Tuning a helical minibinder against a NifU domain protein

The starting design is an 83-residue minibinder that lays its first two helices across a mostly helical face of its target, a NIF system FeS cluster assembly NifU C-terminal domain-containing protein. All structures and binding outcomes here are predictions, with no experimental measurements behind them.

Target sequence, possibly a single domain of the protein: MLSPQEVNKSLDDIRPYIEADGGYLEFVEIDYNLDENIRMYYGVREKEEAAVVKVRLHGACSTCVMSAQTLKMGIERHLTTHFPEIVGVIQVE

Starting binder: NRFRKRYDELLDLFKEVLRRAGSRREVRRAMRSLRRRLEFYIDMFEKKGDEEGEEEAEEFLDKAEDEFKRAAKRLKKREEANQ

Folding the sequences together gives this model.
Amino acid sequence: MLSPQEVNKSLDDIRPYIEADGGYLEFVEIDYNLDENIRMYYGVREKEEAAVVKVRLHGACSTCVMSAQTLKMGIERHLTTHFPEIVGVIQVE
Amino acid sequence: NRFRKRYDELLDLFKEVLRRAGSRREVRRAMRSLRRRLEFYIDMFEKKGDEEGEEEAEEFLDKAEDEFKRAAKRLKKREEANQ
């Protein structure tokens, strides 16, 4: 199982960019309980071990849909590169 | 590739932002903001040796620039027609 501390520490590579633009990235949790819709969206096979990381975006970046989606995609690319078990990122409110 | 789908979704969102823009200033602002973020990601990928990530982001920016140029041209014609 992934360490929340390791995942959150890995996010430090992109936090300076987010905070420089007036936003703040909050790590919320690692979710291993993926429903069928999420598994289909990310192409996760039935017996494949997979997780999504839940994050919360604060500040100006949380109120602009384009900025939030651009940040979410960058976070996904970063995490899935460093943690093979992570298949995606979900923004929570 | 799982990120091709992500970039396609992001491009569709950007096209919607450009479609809703009411002025050339708004489309320039949107493009500048998007470029700044993607250039940051390209720099990060380059420093980490992630050539695939760098190429994906650059390809996306090329497509976004094309969409920006189309939107700016459309708004220029609209402004000229309103004179």
């Amino acid at each position: 199982m992934l360490s929340p501390q390791e995942v959150n520490k890995s996010l430090d590579d992109i936090r300076p960019y987010i905070e420089a633009d007036g936003g703040y990235l909050e790590f919320v949790e690692i979710d291993y309980n993926l429903d069928e819709n999420i598994r289909m969206y990310y192409g996760v096979r039935e017996k494949e071990e997979a997780a999504v990381v839940k994050v919360r975006l604060h500040g100006a970046c949380s109120t602009c849909v384009m900025s939030a989606q651009t940040l979410k995609m960058g976070i996904e690319r970063h995490l899935t590169t460093h943690f093979p078990e992570i298949v995606g990122v979900i923004q929570v409110e | 590739n799982r990120f091709r789908k992500r970039y396609d979704e992001l491009l569709d969102l950007f096209k919607e932002v450009l479609r809703r823009a009411g002025s050339r200033r708004e489309v320039r602002r949107a493009m500048r903001s998007l470029r700044r973020r993607l250039e940051f990601y390209i720099d990060m990928f380059e420093k980490k040796g992630d050539e695939e990530g760098e190429e994906e982001a650059e390809e996306f920016l090329d497509k976004a620039e094309d969409e920006f140029k189309r939107a700016a041209k459309r708004l220029k014609k609209r402004e000229e027609a309103n004179q």

On binder helix 1, L10, L13 and F14 gather around target M66, while R6 forms a salt bridge with target E76. On helix 2, R37 pairs with target D21, and Y41 rests against target T70 and G74. Binder D50, in a loop, and E56, on helix 3, both pair with target R77. Each trial makes a mutation in the best binder so far, called the reference.

Trial 1. Does R2I, in the binder's opening loop, give the target a stronger partner than the starting design?

Result: No, a weaker one is predicted. Arginine only grazes target T80, I86 and V87, whereas isoleucine settles against target Y41 and Y42. Binder R6 gains a hydrogen bond to target Y41 but loses contact with Y42, so the rearrangement may cost more than it returns.

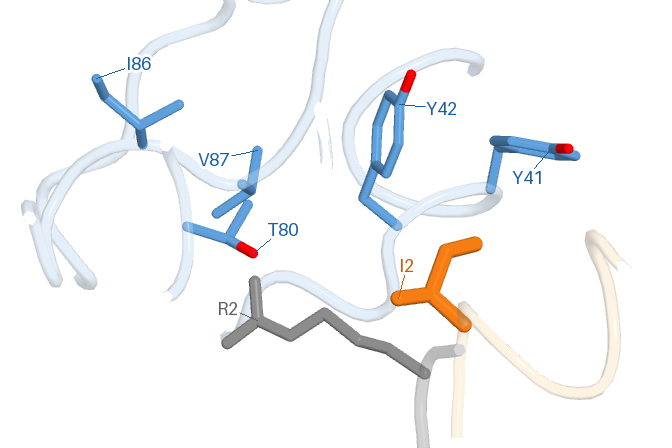
R2I near target Y41, Y42, T80, I86 and V87, with the old side chain in gray, the new one in orange and target residues in blue. The close-ups each come from a single predicted structure, whose polar contacts are dashed; the discussion ignores those that don't recur across predictions.

Trial 2. Should the L13A variant bind worse than the reference?

Result: Yes, it is expected to bind worse. This helix 1 leucine fits against target V65, M66 and Q69, which alanine can hardly reach. The shorter side chain probably leaves a largely nonpolar patch poorly covered.

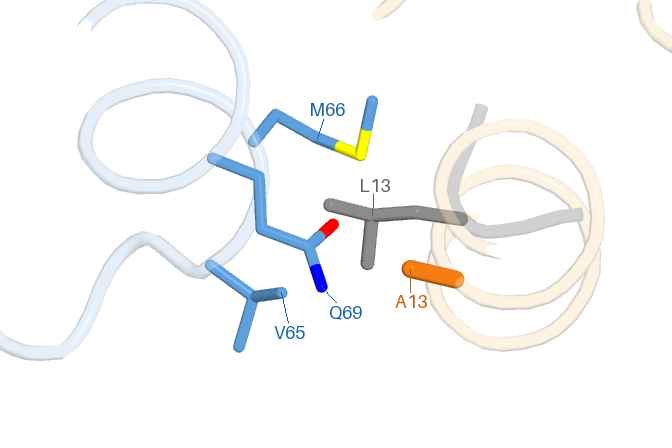
L13A beside target V65, M66 and Q69.

Trial 3. With Y41F on binder helix 2, is binding tightened or loosened?

Result: Tightened, by the look of the prediction, and Y41F joins the reference. Removing the hydroxyl gives up a hydrogen bond to the backbone of target T70, and the ring now lies against target L71 and G74. Nearby, binder F40 gains contact with target I14, and binder M44 with target H78. A purely nonpolar ring may let the helix seat better on this hydrophobic surface.

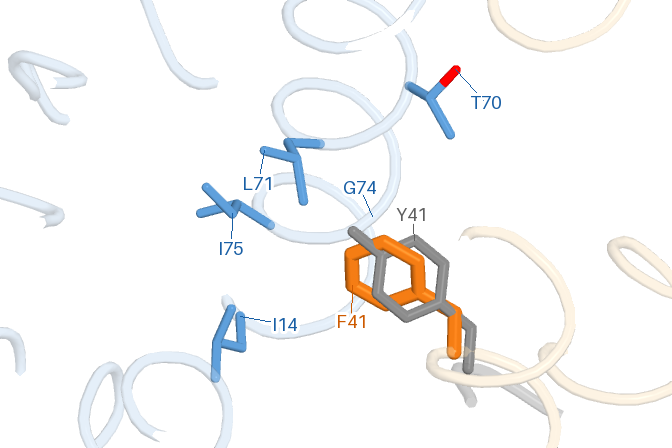
Binder Y41F among target I14, T70, L71, G74 and I75.

Trial 4. Should R2M be avoided?

Result: Not necessarily; it is computed to be neutral, and the reference keeps R2. Arginine's faint touch on target T80, I86 and V87 gives way to a methionine with no lasting contact. The earlier setback here therefore seems to reflect something about isoleucine beyond the loss of charge.

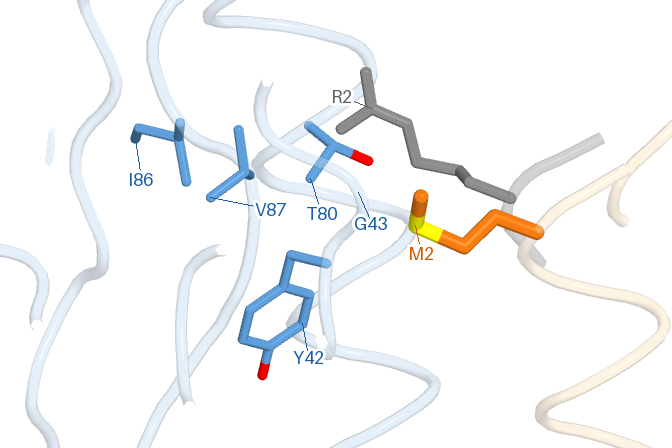
R2M with target Y42, G43, T80, I86 and V87.

Trial 5. Does K5T, on helix 1, make the binder a stronger partner?

Result: No, a weaker one in the model. Binder K5 touches target Y41 in the starting design, but neither it nor threonine holds a steady contact now. Elsewhere, binder V17 loses target M66 and binder M44 loses target D13. Threonine branches close to the backbone and suits helices less well, so the effect could be indirect.

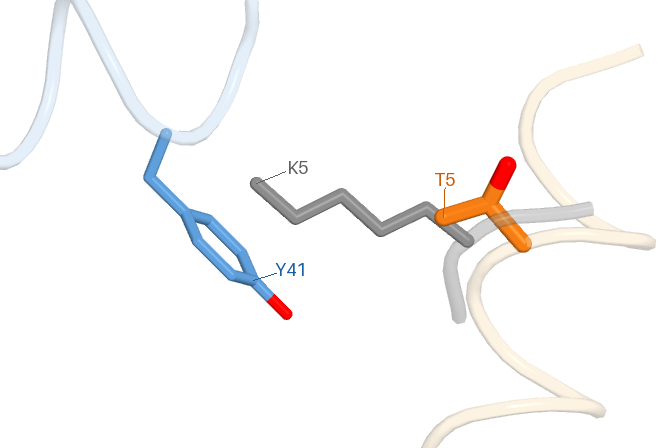
K5T near target Y41.

Trial 6. Is the Y7V variant likely to bind worse than the reference?

Result: No, predicted binding is about the same, and Y7 stays. The helix 1 tyrosine leans on target M73, which valine only brushes, but binder F3 picks up contact with that methionine. Binder E52 also replaces E56 in pairing with target R77. These shifts may compensate for the missing ring.

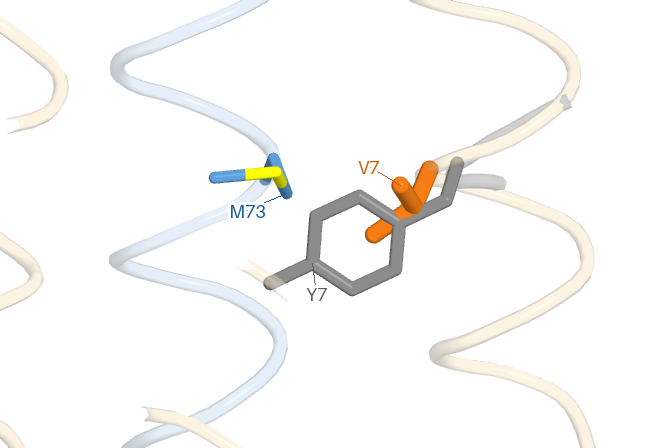
Y7V beside target M73.

Trial 7. Does K5N tighten or loosen binding?

Result: It loosens it, according to the prediction. Like lysine, asparagine has no stable hold on the target. Farther away, binder D43 gains a hydrogen bond to target Y17 and binder M44 loses target D13. The contacts offer no clear explanation, though asparagine is uncharged and a poor helix former.

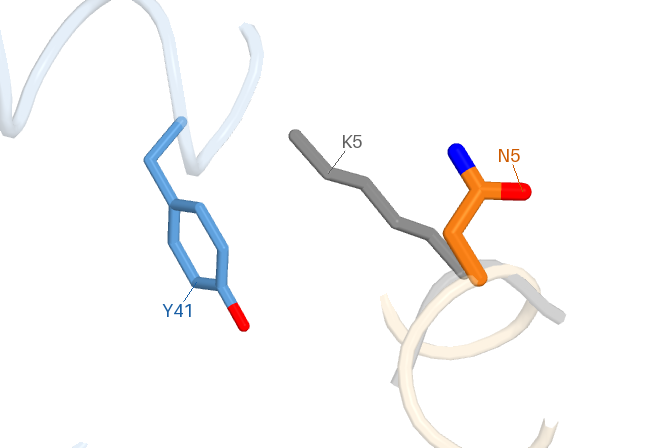
K5N near target Y41.

Trial 8. Is K5R a mutation to avoid?

Result: Not necessarily; it is modelled as neutral, and K5 remains. Arginine just reaches target Y41, with no contact changes elsewhere. It shares lysine's length, positive charge and ease in a helix, any of which might be what matters here.

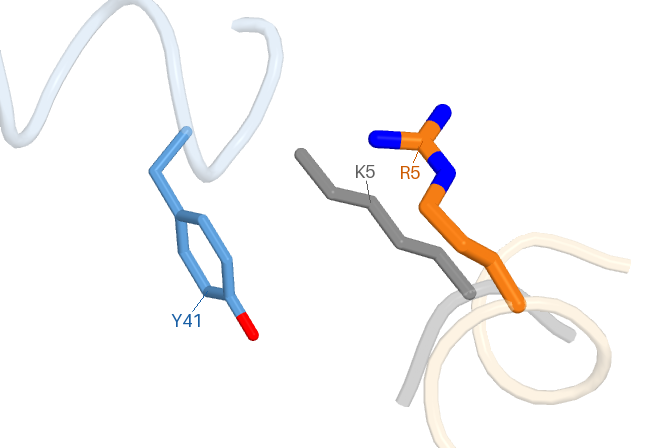
K5R near target Y41.

Trial 9. Does F14Y give the target a stronger partner?

Result: No, an equivalent one is predicted, so F14 stays. Both rings sit against target M66 from helix 1, and the added hydroxyl finds no hydrogen bond on the target. Gains elsewhere, such as binder L38 against target T70, seem to balance losses, such as binder V17 against target M66.

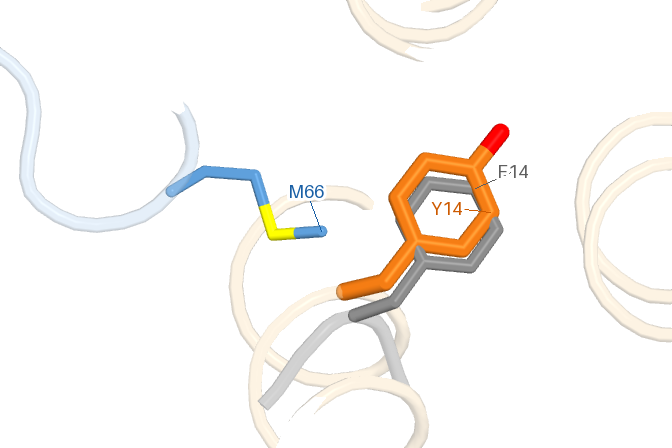
F14Y beside target M66.

Trial 10. Should the G53A variant bind worse than the reference?

Result: No, it is predicted to bind better, and the reference becomes Y41F/G53A. Glycine on helix 3 scarcely meets target R77, while alanine's methyl group rests against it. Binder F3, L34 and F45 gain contacts with target M73, T70 and H78 respectively, although binder D50 loses its salt bridge to R77. Alanine plausibly both fills a small gap and steadies the helix.

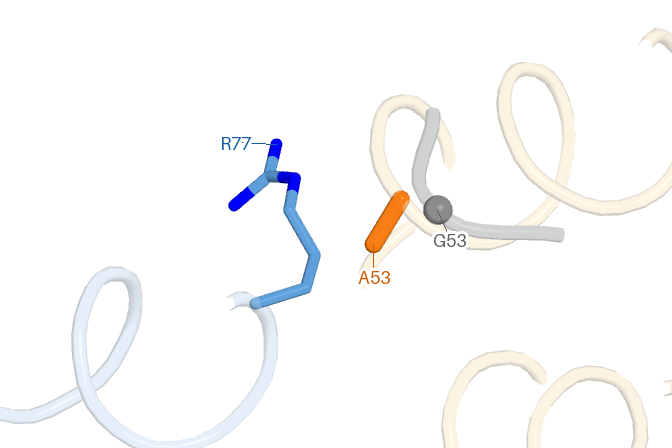
G53A beside target R77.

Trial 11. With R6F, is binding tightened or loosened?

Result: Greatly loosened, by the look of the model. From helix 1, arginine lies along target Y41, Y42 and M73 and pairs its charge with target E76. Phenylalanine still touches Y42, M73 and E76 but cannot form the salt bridge, and binder L10 loses target M73. Setting a nonpolar ring beside an acid that has lost its partner is a likely cause.

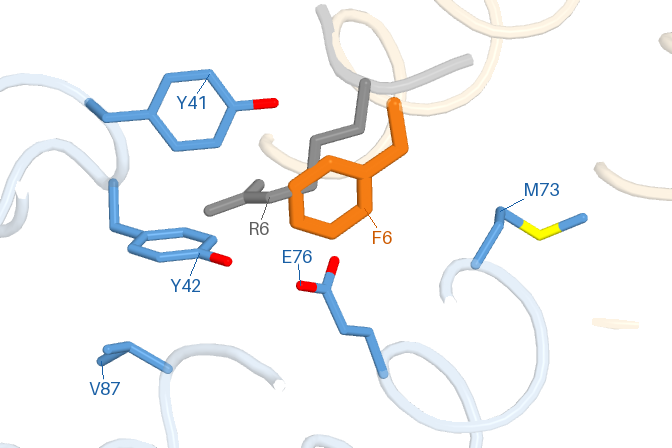
R6F among target Y41, Y42, M73, E76 and V87.

Trial 12. Should F45Y be avoided?

Result: Not necessarily; its predicted effect is neutral, and F45 stays. Tyrosine preserves this helix 2 ring's contacts with target R77 and H78 and adds a hydrogen bond to the backbone of target G74. That bond may only repay the cost of taking the hydroxyl out of water.

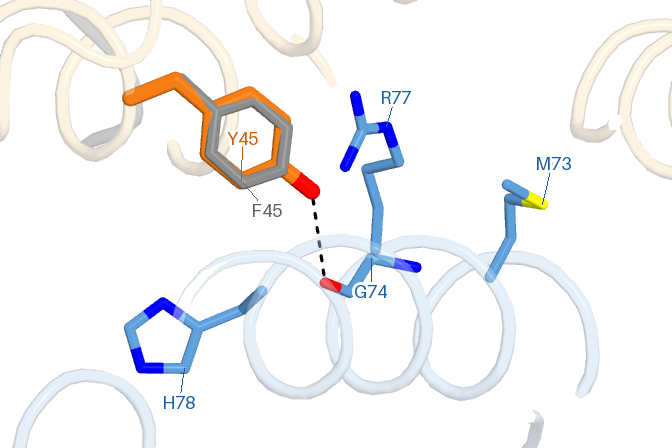
F45Y with target M73, G74, R77 and H78.

Trial 13. Does F14I offer the target a stronger partner than the reference?

Result: No, a weaker one is expected. Isoleucine still meets target M66, but binder L10 and L13 both lose that methionine, and L10 also loses target M73. New contacts on helix 2 apparently do not make up for this. Since tyrosine is tolerated here, an aromatic ring may help keep helix 1 seated.

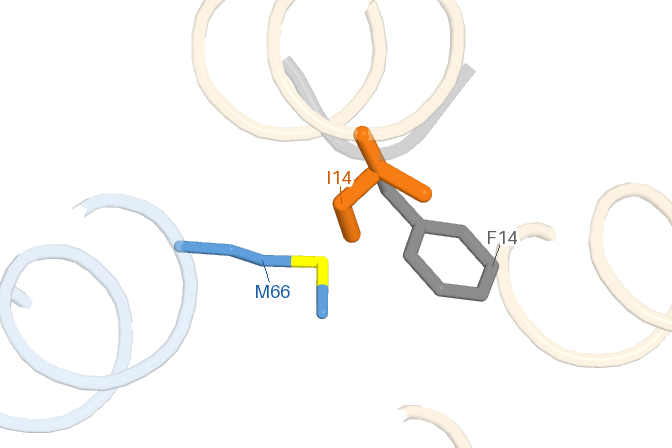
F14I beside target M66.

Trial 14. Should the F41P variant bind worse than the reference?

Result: Yes, far worse in the prediction. Phenylalanine nestles against target I14, L71 and G74, but the proline variant cannot be placed reliably, so its contacts are unknown. Proline removes the ring and lacks the backbone NH that a helix needs, so it probably disrupts helix 2 as well.

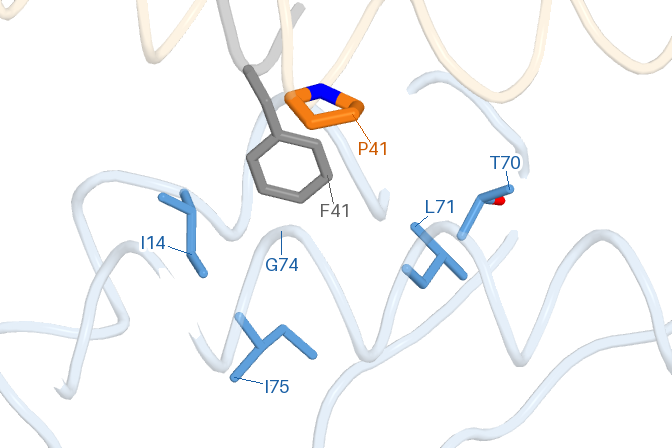
F41P with target I14, T70, L71, G74 and I75.

Trial 15. With K5I, does binding tighten or loosen?

Result: It is predicted to loosen sharply. Lysine only skims target Y41 in this reference, and isoleucine makes no persistent contact, so local packing cannot explain the drop. Farther off, binder V17 loses target M66 and binder R37 loses target Y17 and S67. Like threonine, isoleucine is uncharged and branched near the backbone, which may alter how the helices sit.

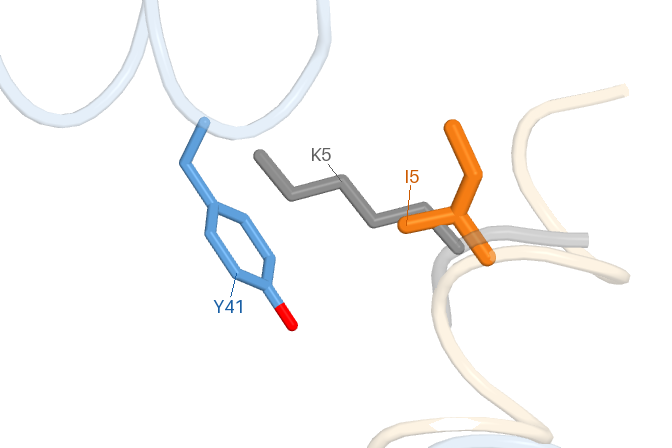
K5I near target Y41.

Trial 16. Is there reason to avoid F3W?

Result: Not particularly; computed binding is about level, and F3 stays. At the start of helix 1, both rings contact target M73, E76, R77 and T80, while binder L10 loses M73 in the variant. There seems to be room for a larger ring but no reward for it.

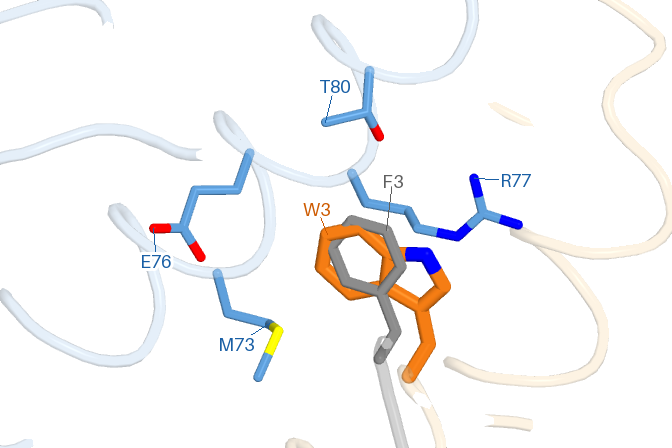
F3W among target M73, E76, R77 and T80.

Trial 17. Does M44L give the target a stronger partner?

Result: Yes, a stronger one is predicted, and M44L is carried forward. On helix 2, leucine keeps methionine's contacts with target D13 and H78 but gives up target I14, while binder K48 now reaches H78. The contacts alone do not settle why this helps. Leucine is less flexible, so it may lose less freedom on binding.

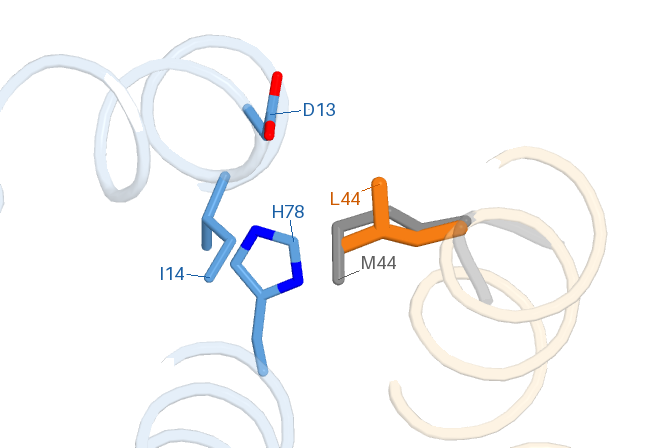
M44L beside target D13, I14 and H78.

Trial 18. Should the E9W variant bind worse than the reference?

Result: Yes, its modelled binding is worse. The helix 1 glutamate touches target Y41 and hydrogen-bonds to it. Tryptophan lies against target Q69 instead, and binder R6 also loses contact with target Y41. The extra bulk appears to be a poor trade for that hold on the tyrosine.

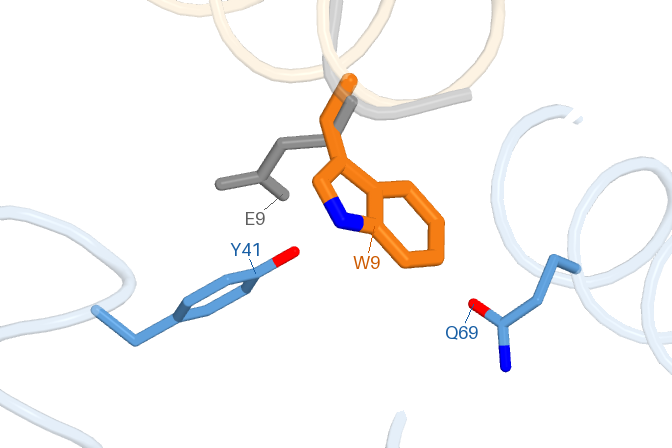
E9W with target Y41 and Q69.

The best design overall is Y41F/M44L/G53A. It is predicted to bind far better than the starting design, with a confidently modelled interface.

Final binder: NRFRKRYDELLDLFKEVLRRAGSRREVRRAMRSLRRRLEFFIDLFEKKGDEEAEEEAEEFLDKAEDEFKRAAKRLKKREEANQ

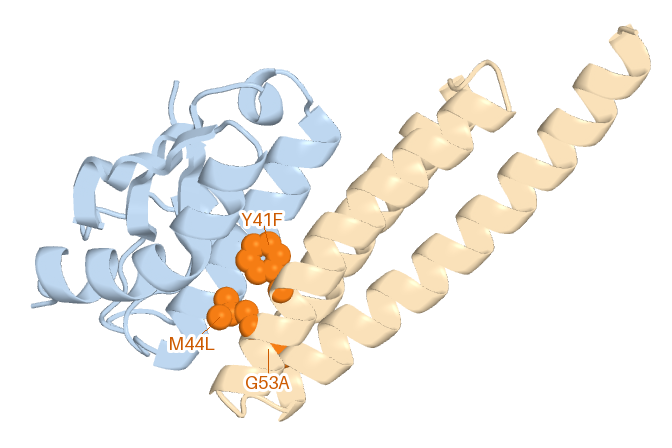
The final complex, with the target in pale blue, the binder in pale orange and the Y41F/M44L/G53A side chains as orange spheres.

For this target, the predictions favor a hydrophobic center edged with polar partners. On binder helix 1, L10, L13 and F14 cover the surface around target M66, with leucine preferred to alanine at 13 and an aromatic ring preferred to isoleucine at 14. On helix 2, they favor phenylalanine at 41 against target I14, L71 and G74, leucine at 44 beside target H78, and either phenylalanine or tyrosine at 45. On helix 3, alanine at 53 suits the space next to target R77.

Around that center, the predictions favor keeping binder R6 paired with target E76 and binder E9 bonded to target Y41, along with lysine or arginine at binder position 5 despite its scant contact. Binder R37 and E56 retain their salt bridges to target D21 and R77, though neither is tested by mutation. The binder changes they argue against are bulky aromatics at 6 or 9, proline at 41, isoleucine at 2, and threonine, asparagine or isoleucine at 5.